Minibinder variants against a retron-type reverse transcriptase

A tryptophan surrounded by other aromatic side chains marked the middle of a mostly helical site on the target, a retron-type reverse transcriptase from Pseudomonadota. The binder was a 74-residue miniprotein with two helices. All structures and binding outcomes here were predicted by computer, and none was measured.

Target sequence: MKYRLYKLGQFLRGWVGYFGISQYYRPIPELDEWLRRRIRMCYWKQWRWPRTKVRHLLALGINLKAAIQHALSSKSYWRMARTPAVQMALNNKWLKKQGLLSIKDLWCKAQGYA

Starting binder sequence: SRRKLAKLEKKFKKIMKKSSKKYRKTDKKIAKVRKSSKLSKKQKRRAIRKLHRILSALMFRPFYAYVNFLLYHV

Predicted complex (target, then binder):
Amino acid sequence: MKYRLYKLGQFLRGWVGYFGISQYYRPIPELDEWLRRRIRMCYWKQWRWPRTKVRHLLALGINLKAAIQHALSSKSYWRMARTPAVQMALNNKWLKKQGLLSIKDLWCKAQGYA
Amino acid sequence: SRRKLAKLEKKFKKIMKKSSKKYRKTDKKIAKVRKSSKLSKKQKRRAIRKLHRILSALMFRPFYAYVNFLLYHV
């Protein structure tokens, strides 16, 4: 995951460099949300086994009952990424600590308003 | 897979340059519509909405393509 987030950061900076002077901000929050959900999906898939999923959710503050229910779910990785438990565990602060850049932050910096 | 990513990154640099040029042209059209004396407020709002859809497509198409490739194939 570390290599993917590094390459993503390089791409996001370049992408904002091409479009960051635009006054059309409206889609940026939606893009951040899509990207975060995509990254959460990757972590959920990376944790292959239910007991691994339970262990990570517990470590991230999710109660045992909810951790087991989510770890045993048959829903797709994309659907699981939007569940309250996965979003609360893999929150925006935790994702930033892993190296996920915020498109909103990059956009604001490009506009000269950091 | 890293070789394929490097080829894709070169392709995206070219696409991004083209898309940003079209994006700036579309932005100028939006400014022209806002200053028009020919169009009603309703006609301006409708025209700007269509132009915003073009801006969104120019921004998002290369973004989604790169991110999906990176996360699924790398």

The binder's first helix lay against target K7, W15, Y18, F19 and S22. Its second ran from target Y24, past the central W15, toward target W34, R38 and R4. Each variant was made from the current lead, initially the starting design, and compared with it. All replacements were in the binder.

The first variant combined S to I at position 19 with H to L at position 52. S19, in the first helix, had grazed target F19, and H52, in the second, had rested on target Y24. Predicted affinity was essentially unchanged, and neither replacement was kept. I19 packed against target F19 and L52 still met target Y24, but binder M16 and K17 lost target W15 and Y18, respectively, possibly offsetting the added packing.

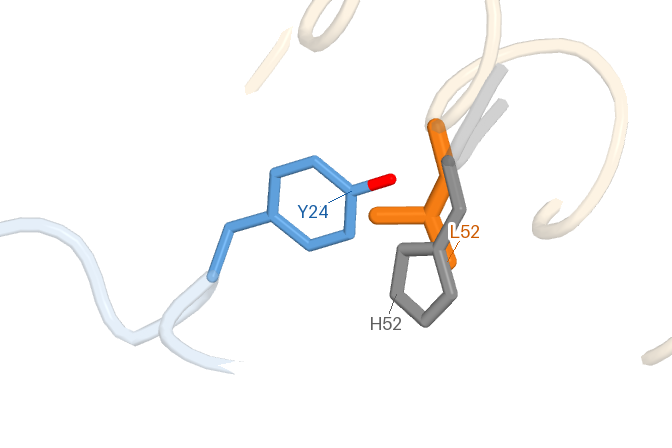
H to L at position 52 beside target Y24, with the old side chain gray, the new one orange and target residues blue. These views use one predicted model apiece and draw its polar contacts as dashes; the text counts only contacts that most of the models share.

Next came L to Q at position 58 and Y to M at position 64, both in the second helix. L58 had only brushed target F19, whereas Y64 had lain against target L31 and W34. The modelled interface was about as good as before, so the current lead stayed. M64 held target W34 alone. Binder M59 lost its backbone hydrogen bond to target W15, though new packing by binder S20, M59 and F60 may have compensated.

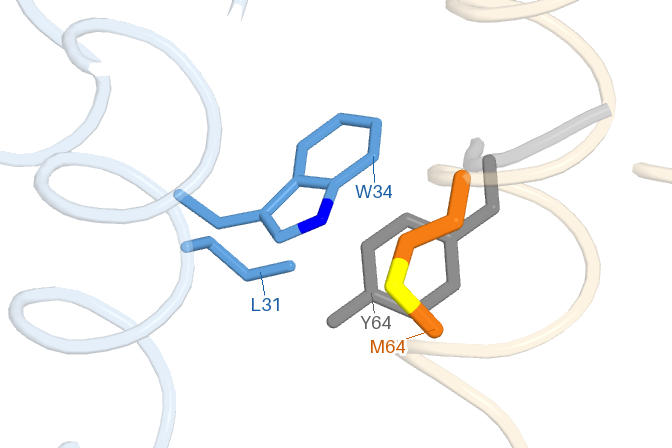
Y to M at position 64, with target L31 and W34.

E to K at position 9 was paired with L to Y at position 71. E9 had formed a salt bridge with target K7, and L71, late in the second helix, had nestled among target R4, R38, I39 and C42. Predicted affinity decreased, and the pair was dropped. K9 put a positive charge beside target K7. Y71 packed against target R38, M41 and C42 and made a backbone hydrogen bond to target R4, but lost target I39. Charge repulsion, the bulkier ring or both could have been responsible.

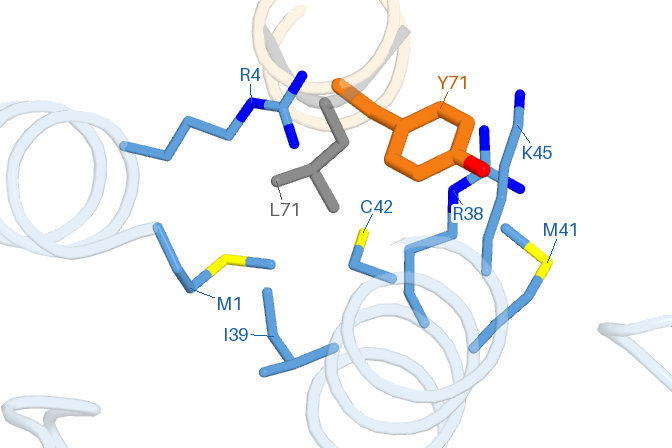
L to Y at position 71, with target residues including R4, R38, I39, M41 and C42.

L to I at position 71 changed only that leucine, again from its place among target R4, R38, I39 and C42. By the model, this variant was about as likely to bind, and it was not retained. I71 kept target R38 and C42 and gained a backbone hydrogen bond to target R4. It too lost target I39, suggesting that this contact was dispensable.

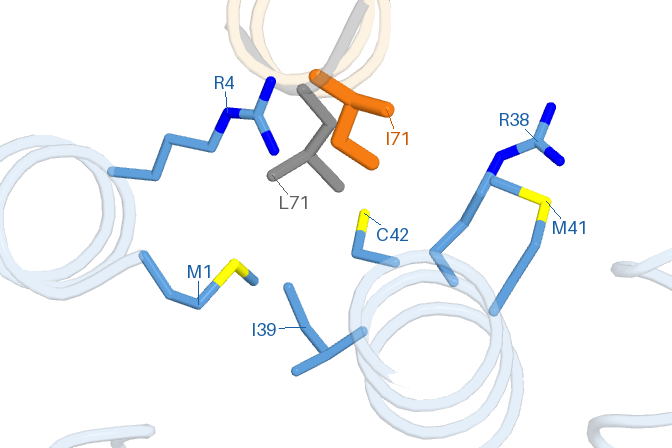
L to I at position 71, with target residues including R4, R38, I39 and C42.

In the first helix, K to I at position 17 replaced a lysine that leaned on target Y18. There was no clear predicted gain or loss, and the lysine stayed. I17 met the same ring, probably supplying the nonpolar surface that the lysine's carbon chain had offered. Elsewhere, binder N68 lost its hydrogen bond to target R38.

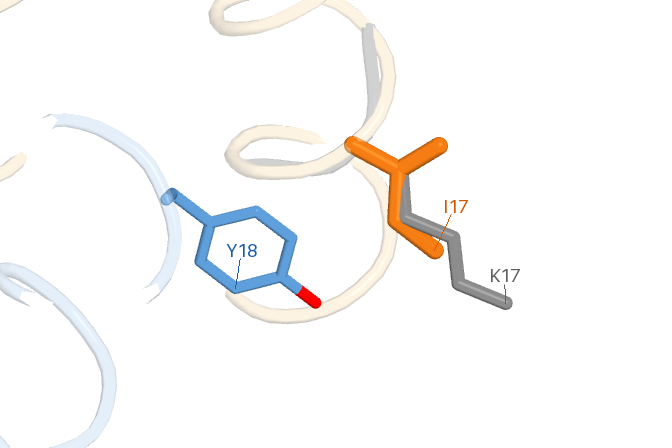
K to I at position 17, beside target Y18.

Another variant carried L to Y at position 55 and L to M at position 70. These second-helix leucines had touched different patches, L55 at target Y24 and L70 at target R4, K7 and L8. The modelled interface deteriorated, so both leucines remained. Y55 still met target Y24, but binder S56 lost its hydrogen bond to that residue, and M70 no longer reached target L8. Either disturbance might have accounted for the result.

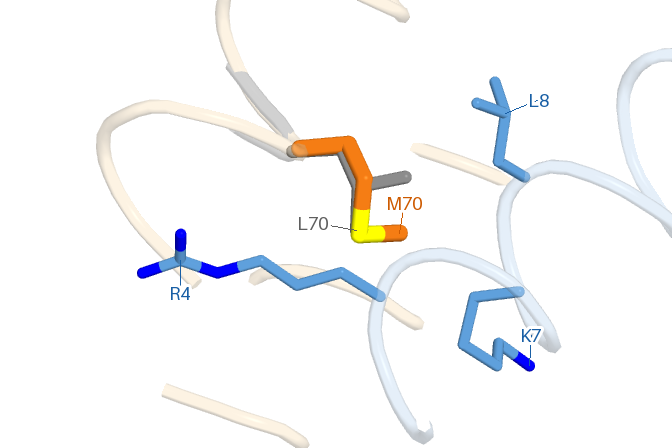
L to M at position 70, with target R4, K7 and L8.

T to V at position 26 accompanied N to H at position 68. T26, in the first helix, had no lasting contact with the target, while N68, in the second, had touched target W34 and hydrogen-bonded to target R38. Predicted affinity held level, and the current lead stood. Neither new residue engaged the target consistently. The asparagine's contacts may have mattered little, or new packing between binder V67 and target L35 may have made up for them.

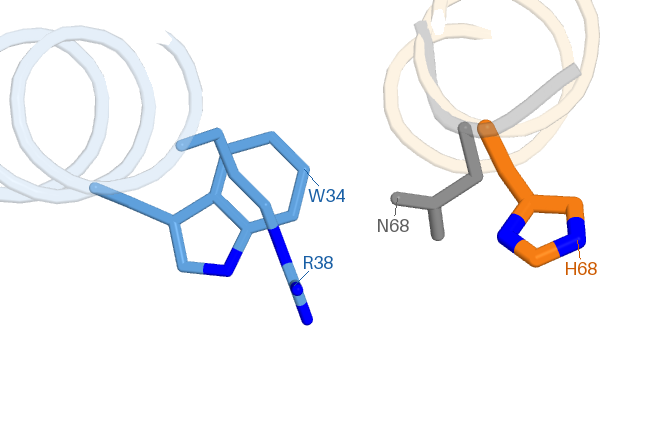
N to H at position 68, with target W34 and R38.

S to N at position 19 was tried with Y to D at position 72. S19 had skimmed target F19, and Y72, near the end of the second helix, had made only glancing contact with target R38 and M41. This variant was expected to be a stronger binder and became the current lead, carrying both replacements forward. N19 still hardly reached target F19, but D72 formed a salt bridge with target R38. Binder V67 also gained target F11, and binder L71 made a backbone hydrogen bond to target R4. Pairing a carboxylate with the arginine seemed a plausible explanation, although the two replacements were not tested separately.

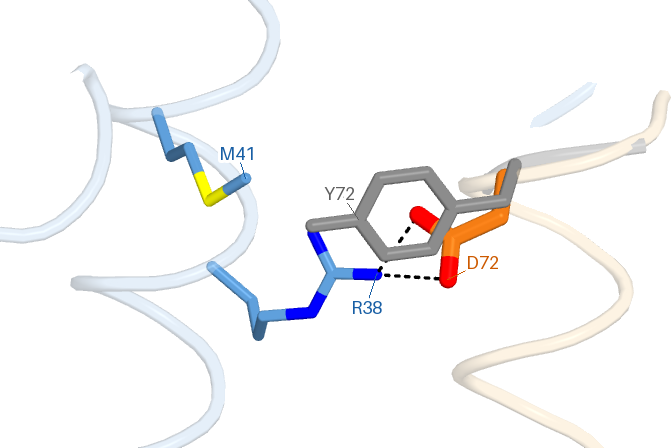
Y to D at position 72, with target R38 and M41.

The following variant joined S to L at position 20 with L to D at position 58. S20 had sat against target Y18, and L58 at the fringe of target F19. The result was a predicted loss, and both were discarded. L20 only grazed target Y18 and I21, D58 made no persistent contact, and binder M16 and M59 lost some of their aromatic partners. A larger residue at position 20 may have displaced the first helix, or a charge at position 58 may have suited the nonpolar surroundings poorly.

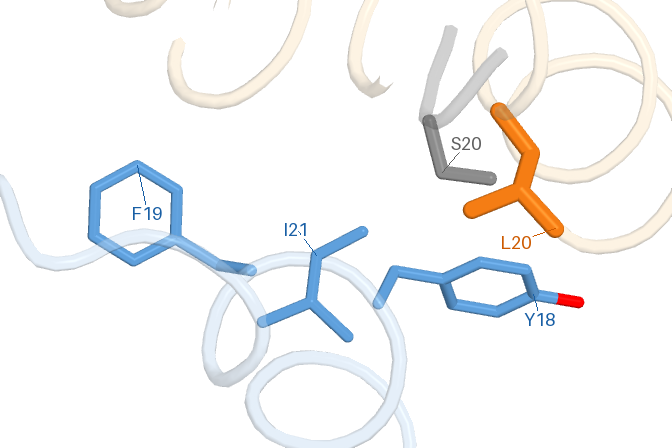
S to L at position 20, with target Y18, F19 and I21.

L to P at position 55 altered the leucine lying against target Y24. The model rated this variant less likely to bind, and it was set aside. P55 lost that packing, with no contact changes elsewhere. Proline lacks both leucine's reach and the backbone NH used in helical hydrogen bonding, so local strain may have added to the cost.

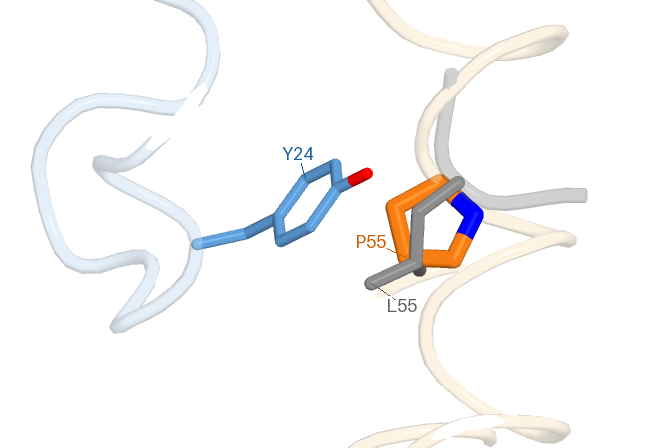
L to P at position 55, beside target Y24.

L to F at position 55 was then combined with L to G at position 70. L55 had contacted target Y24, and L70 target R4, K7 and L8. Predicted affinity fell, leaving the current lead in place. F55 maintained contact with target Y24, whereas G70 kept just a trace of contact with target R4. Glycine removes the packing side chain and tends to loosen helices, making it a likely cause, though a cost from the phenylalanine could not be excluded.

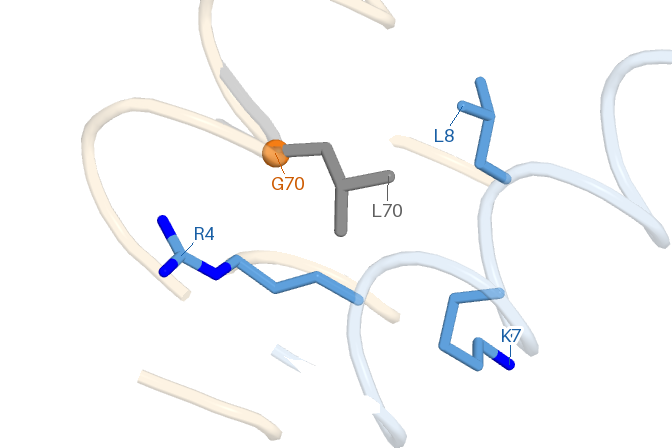
L to G at position 70, with target R4, K7 and L8.

H to M at position 52 came with Y to R at position 64. H52 had met target Y24, and Y64 had spanned target L31 and W34. The modelled interface neither improved nor deteriorated appreciably, and the pair was not kept. M52 preserved the contact with target Y24, while R64 touched only target W34. Arginine can lie along an aromatic ring, which may have let it stand in for tyrosine.

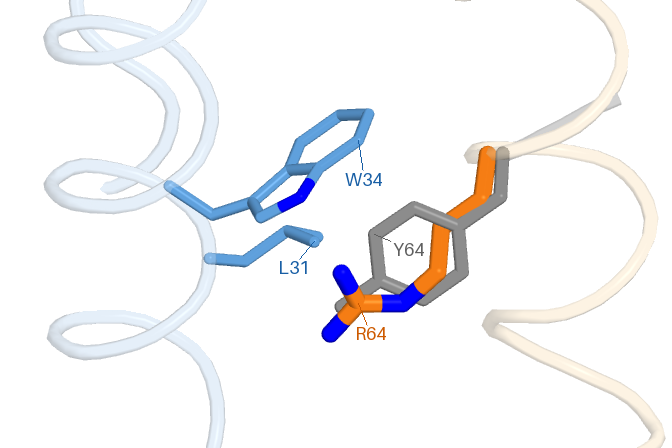
Y to R at position 64, with target L31 and W34.

Y to F at position 64 removed the hydroxyl from the ring that touched target L31 and W34. Expected binding strength was similar, so the tyrosine stayed. F64 kept the same partners, suggesting that the hydroxyl contributed little.

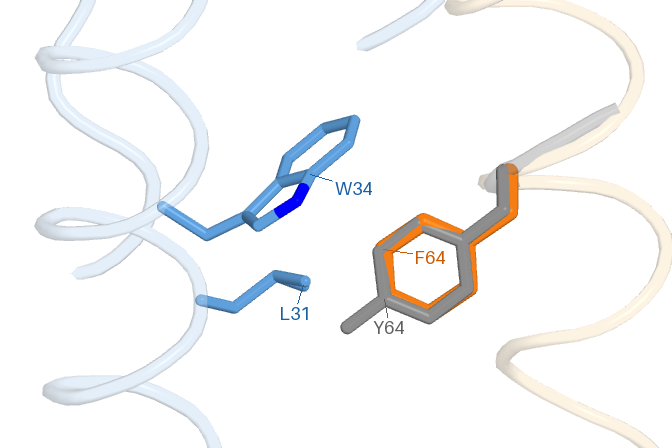
Y to F at position 64, with target L31 and W34.

K to H at position 13 was coupled with H to F at position 52. K13, in the first helix, had scarcely reached target Y18, and H52 had rested on target Y24. Predicted affinity remained about the same, and neither was adopted. Both new residues reproduced the old contacts. Target Y24 apparently accepted a range of side chains at binder position 52.

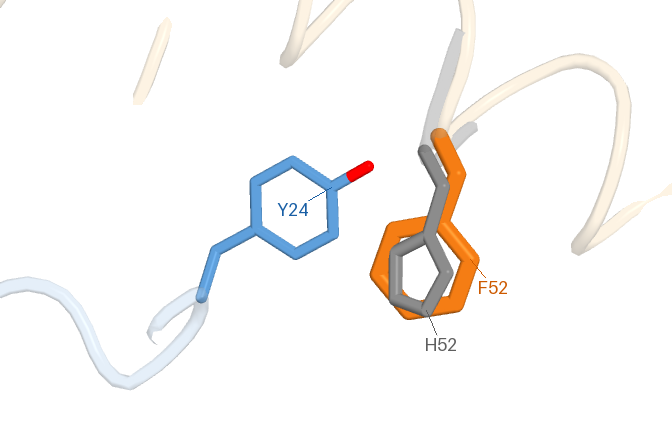
H to F at position 52, beside target Y24.

N to H at position 68 was next made alone, replacing the asparagine that touched target W34 and hydrogen-bonded to target R38. It was neutral in the model and was not carried forward. H68 lay against target W34 without the hydrogen bond, and binder V67 lost target F11. Neither lost contact appeared essential.

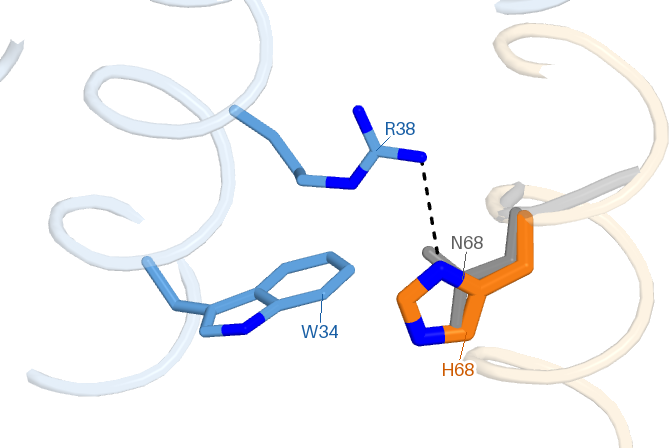
N to H at position 68, near target W34 and R38.

E to R at position 9 reversed the charge of the first-helix residue paired with target K7. The variant was expected to bind about as well as the current lead, which was retained. R9 had no stable target contact, and binder F60 picked up target I28. The salt bridge therefore seemed to add little, and its absence alone probably did not explain the earlier predicted loss with binder K9 and Y71.

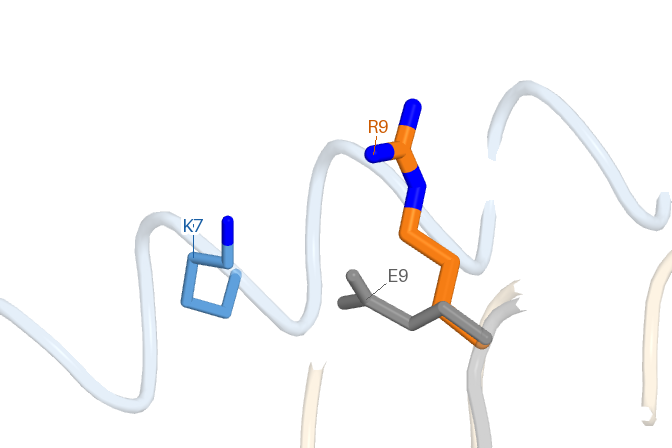
E to R at position 9, beside target K7.

S to F at position 56 replaced a second-helix serine that hydrogen-bonded to target Y24. Predicted affinity showed no real shift, and the serine was kept. F56 packed against target Y24 and P27, perhaps trading a polar interaction for nonpolar contact of similar worth.

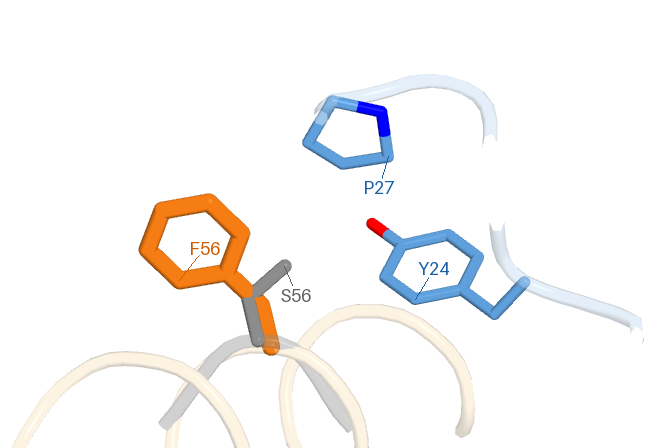
S to F at position 56, with target Y24 and P27.

Y to V at position 23 replaced a first-helix tyrosine that lay against target F19 and S22 and hydrogen-bonded to the latter. The modelled interface improved, and this variant became the current lead. V23 itself touched only target F19, but binder N19 and S20 now packed against that ring too, and binder D27 hydrogen-bonded to target S22. The smaller side chain probably let the helix settle closer, bringing its neighbours into play.

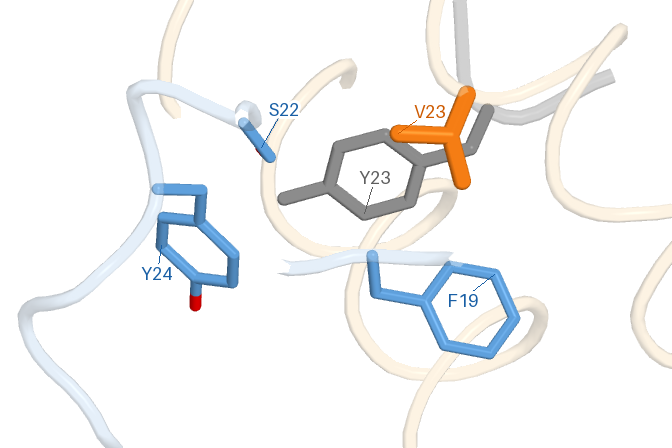
Y to V at position 23, with target F19, S22 and Y24.

On this background, N to H at position 68 again replaced the asparagine contacting target W34 and R38. The model found the variant about equally likely to bind, and the asparagine remained. As before, H68 kept only target W34, and binder V67 lost target F11. The change in the first helix seemed not to have altered this position's tolerance.

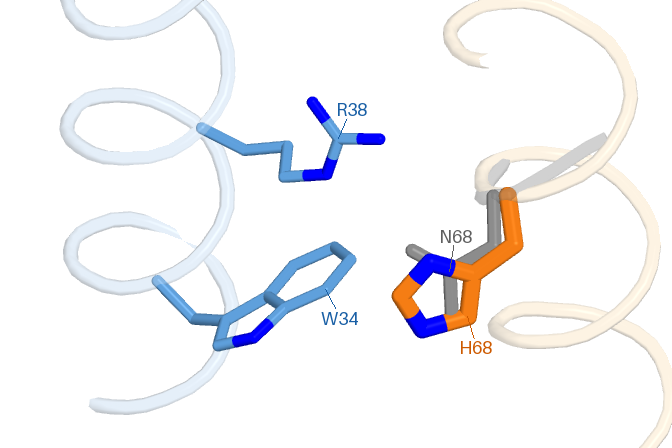
N to H at position 68, alongside target W34 and R38.

The best design overall carried S to N at position 19, Y to V at position 23 and Y to D at position 72. It was expected to be a far stronger binder than the starting design, and its interface was modelled with confidence.

Final binder sequence: SRRKLAKLEKKFKKIMKKNSKKVRKTDKKIAKVRKSSKLSKKQKRRAIRKLHRILSALMFRPFYAYVNFLLDHV

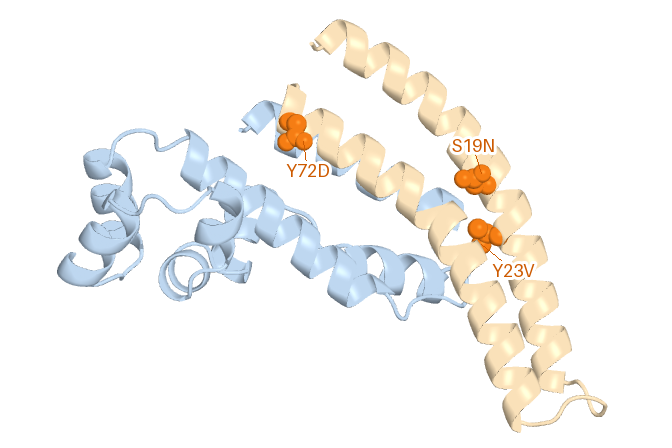
The whole final complex, with the target pale blue, the binder pale orange and side chains that differ from the start as orange spheres.

The predictions favored a nonpolar binder face over the target's aromatic patch. Binder M16, M59, F60 and F63 surrounded target W15, with binder Y66 and V67 on target F11, although none was replaced and their importance was inferred from contacts alone. Leucines suited binder position 55, against target Y24, and position 70, against target R4, K7 and L8. Leucine or isoleucine served at position 71. Beside target F19, the model preferred a compact valine to tyrosine at position 23. It also favored aspartate at position 72, facing target R38, together with asparagine at position 19. Binder positions 17, 52, 56, 64 and 68 tolerated the alternatives tried.

The clearest thing to avoid, by the predictions, was proline at position 55. They also disfavored an aromatic residue there combined with methionine or glycine at 70, leucine at 20 combined with aspartate at 58, and lysine at 9 combined with tyrosine at 71.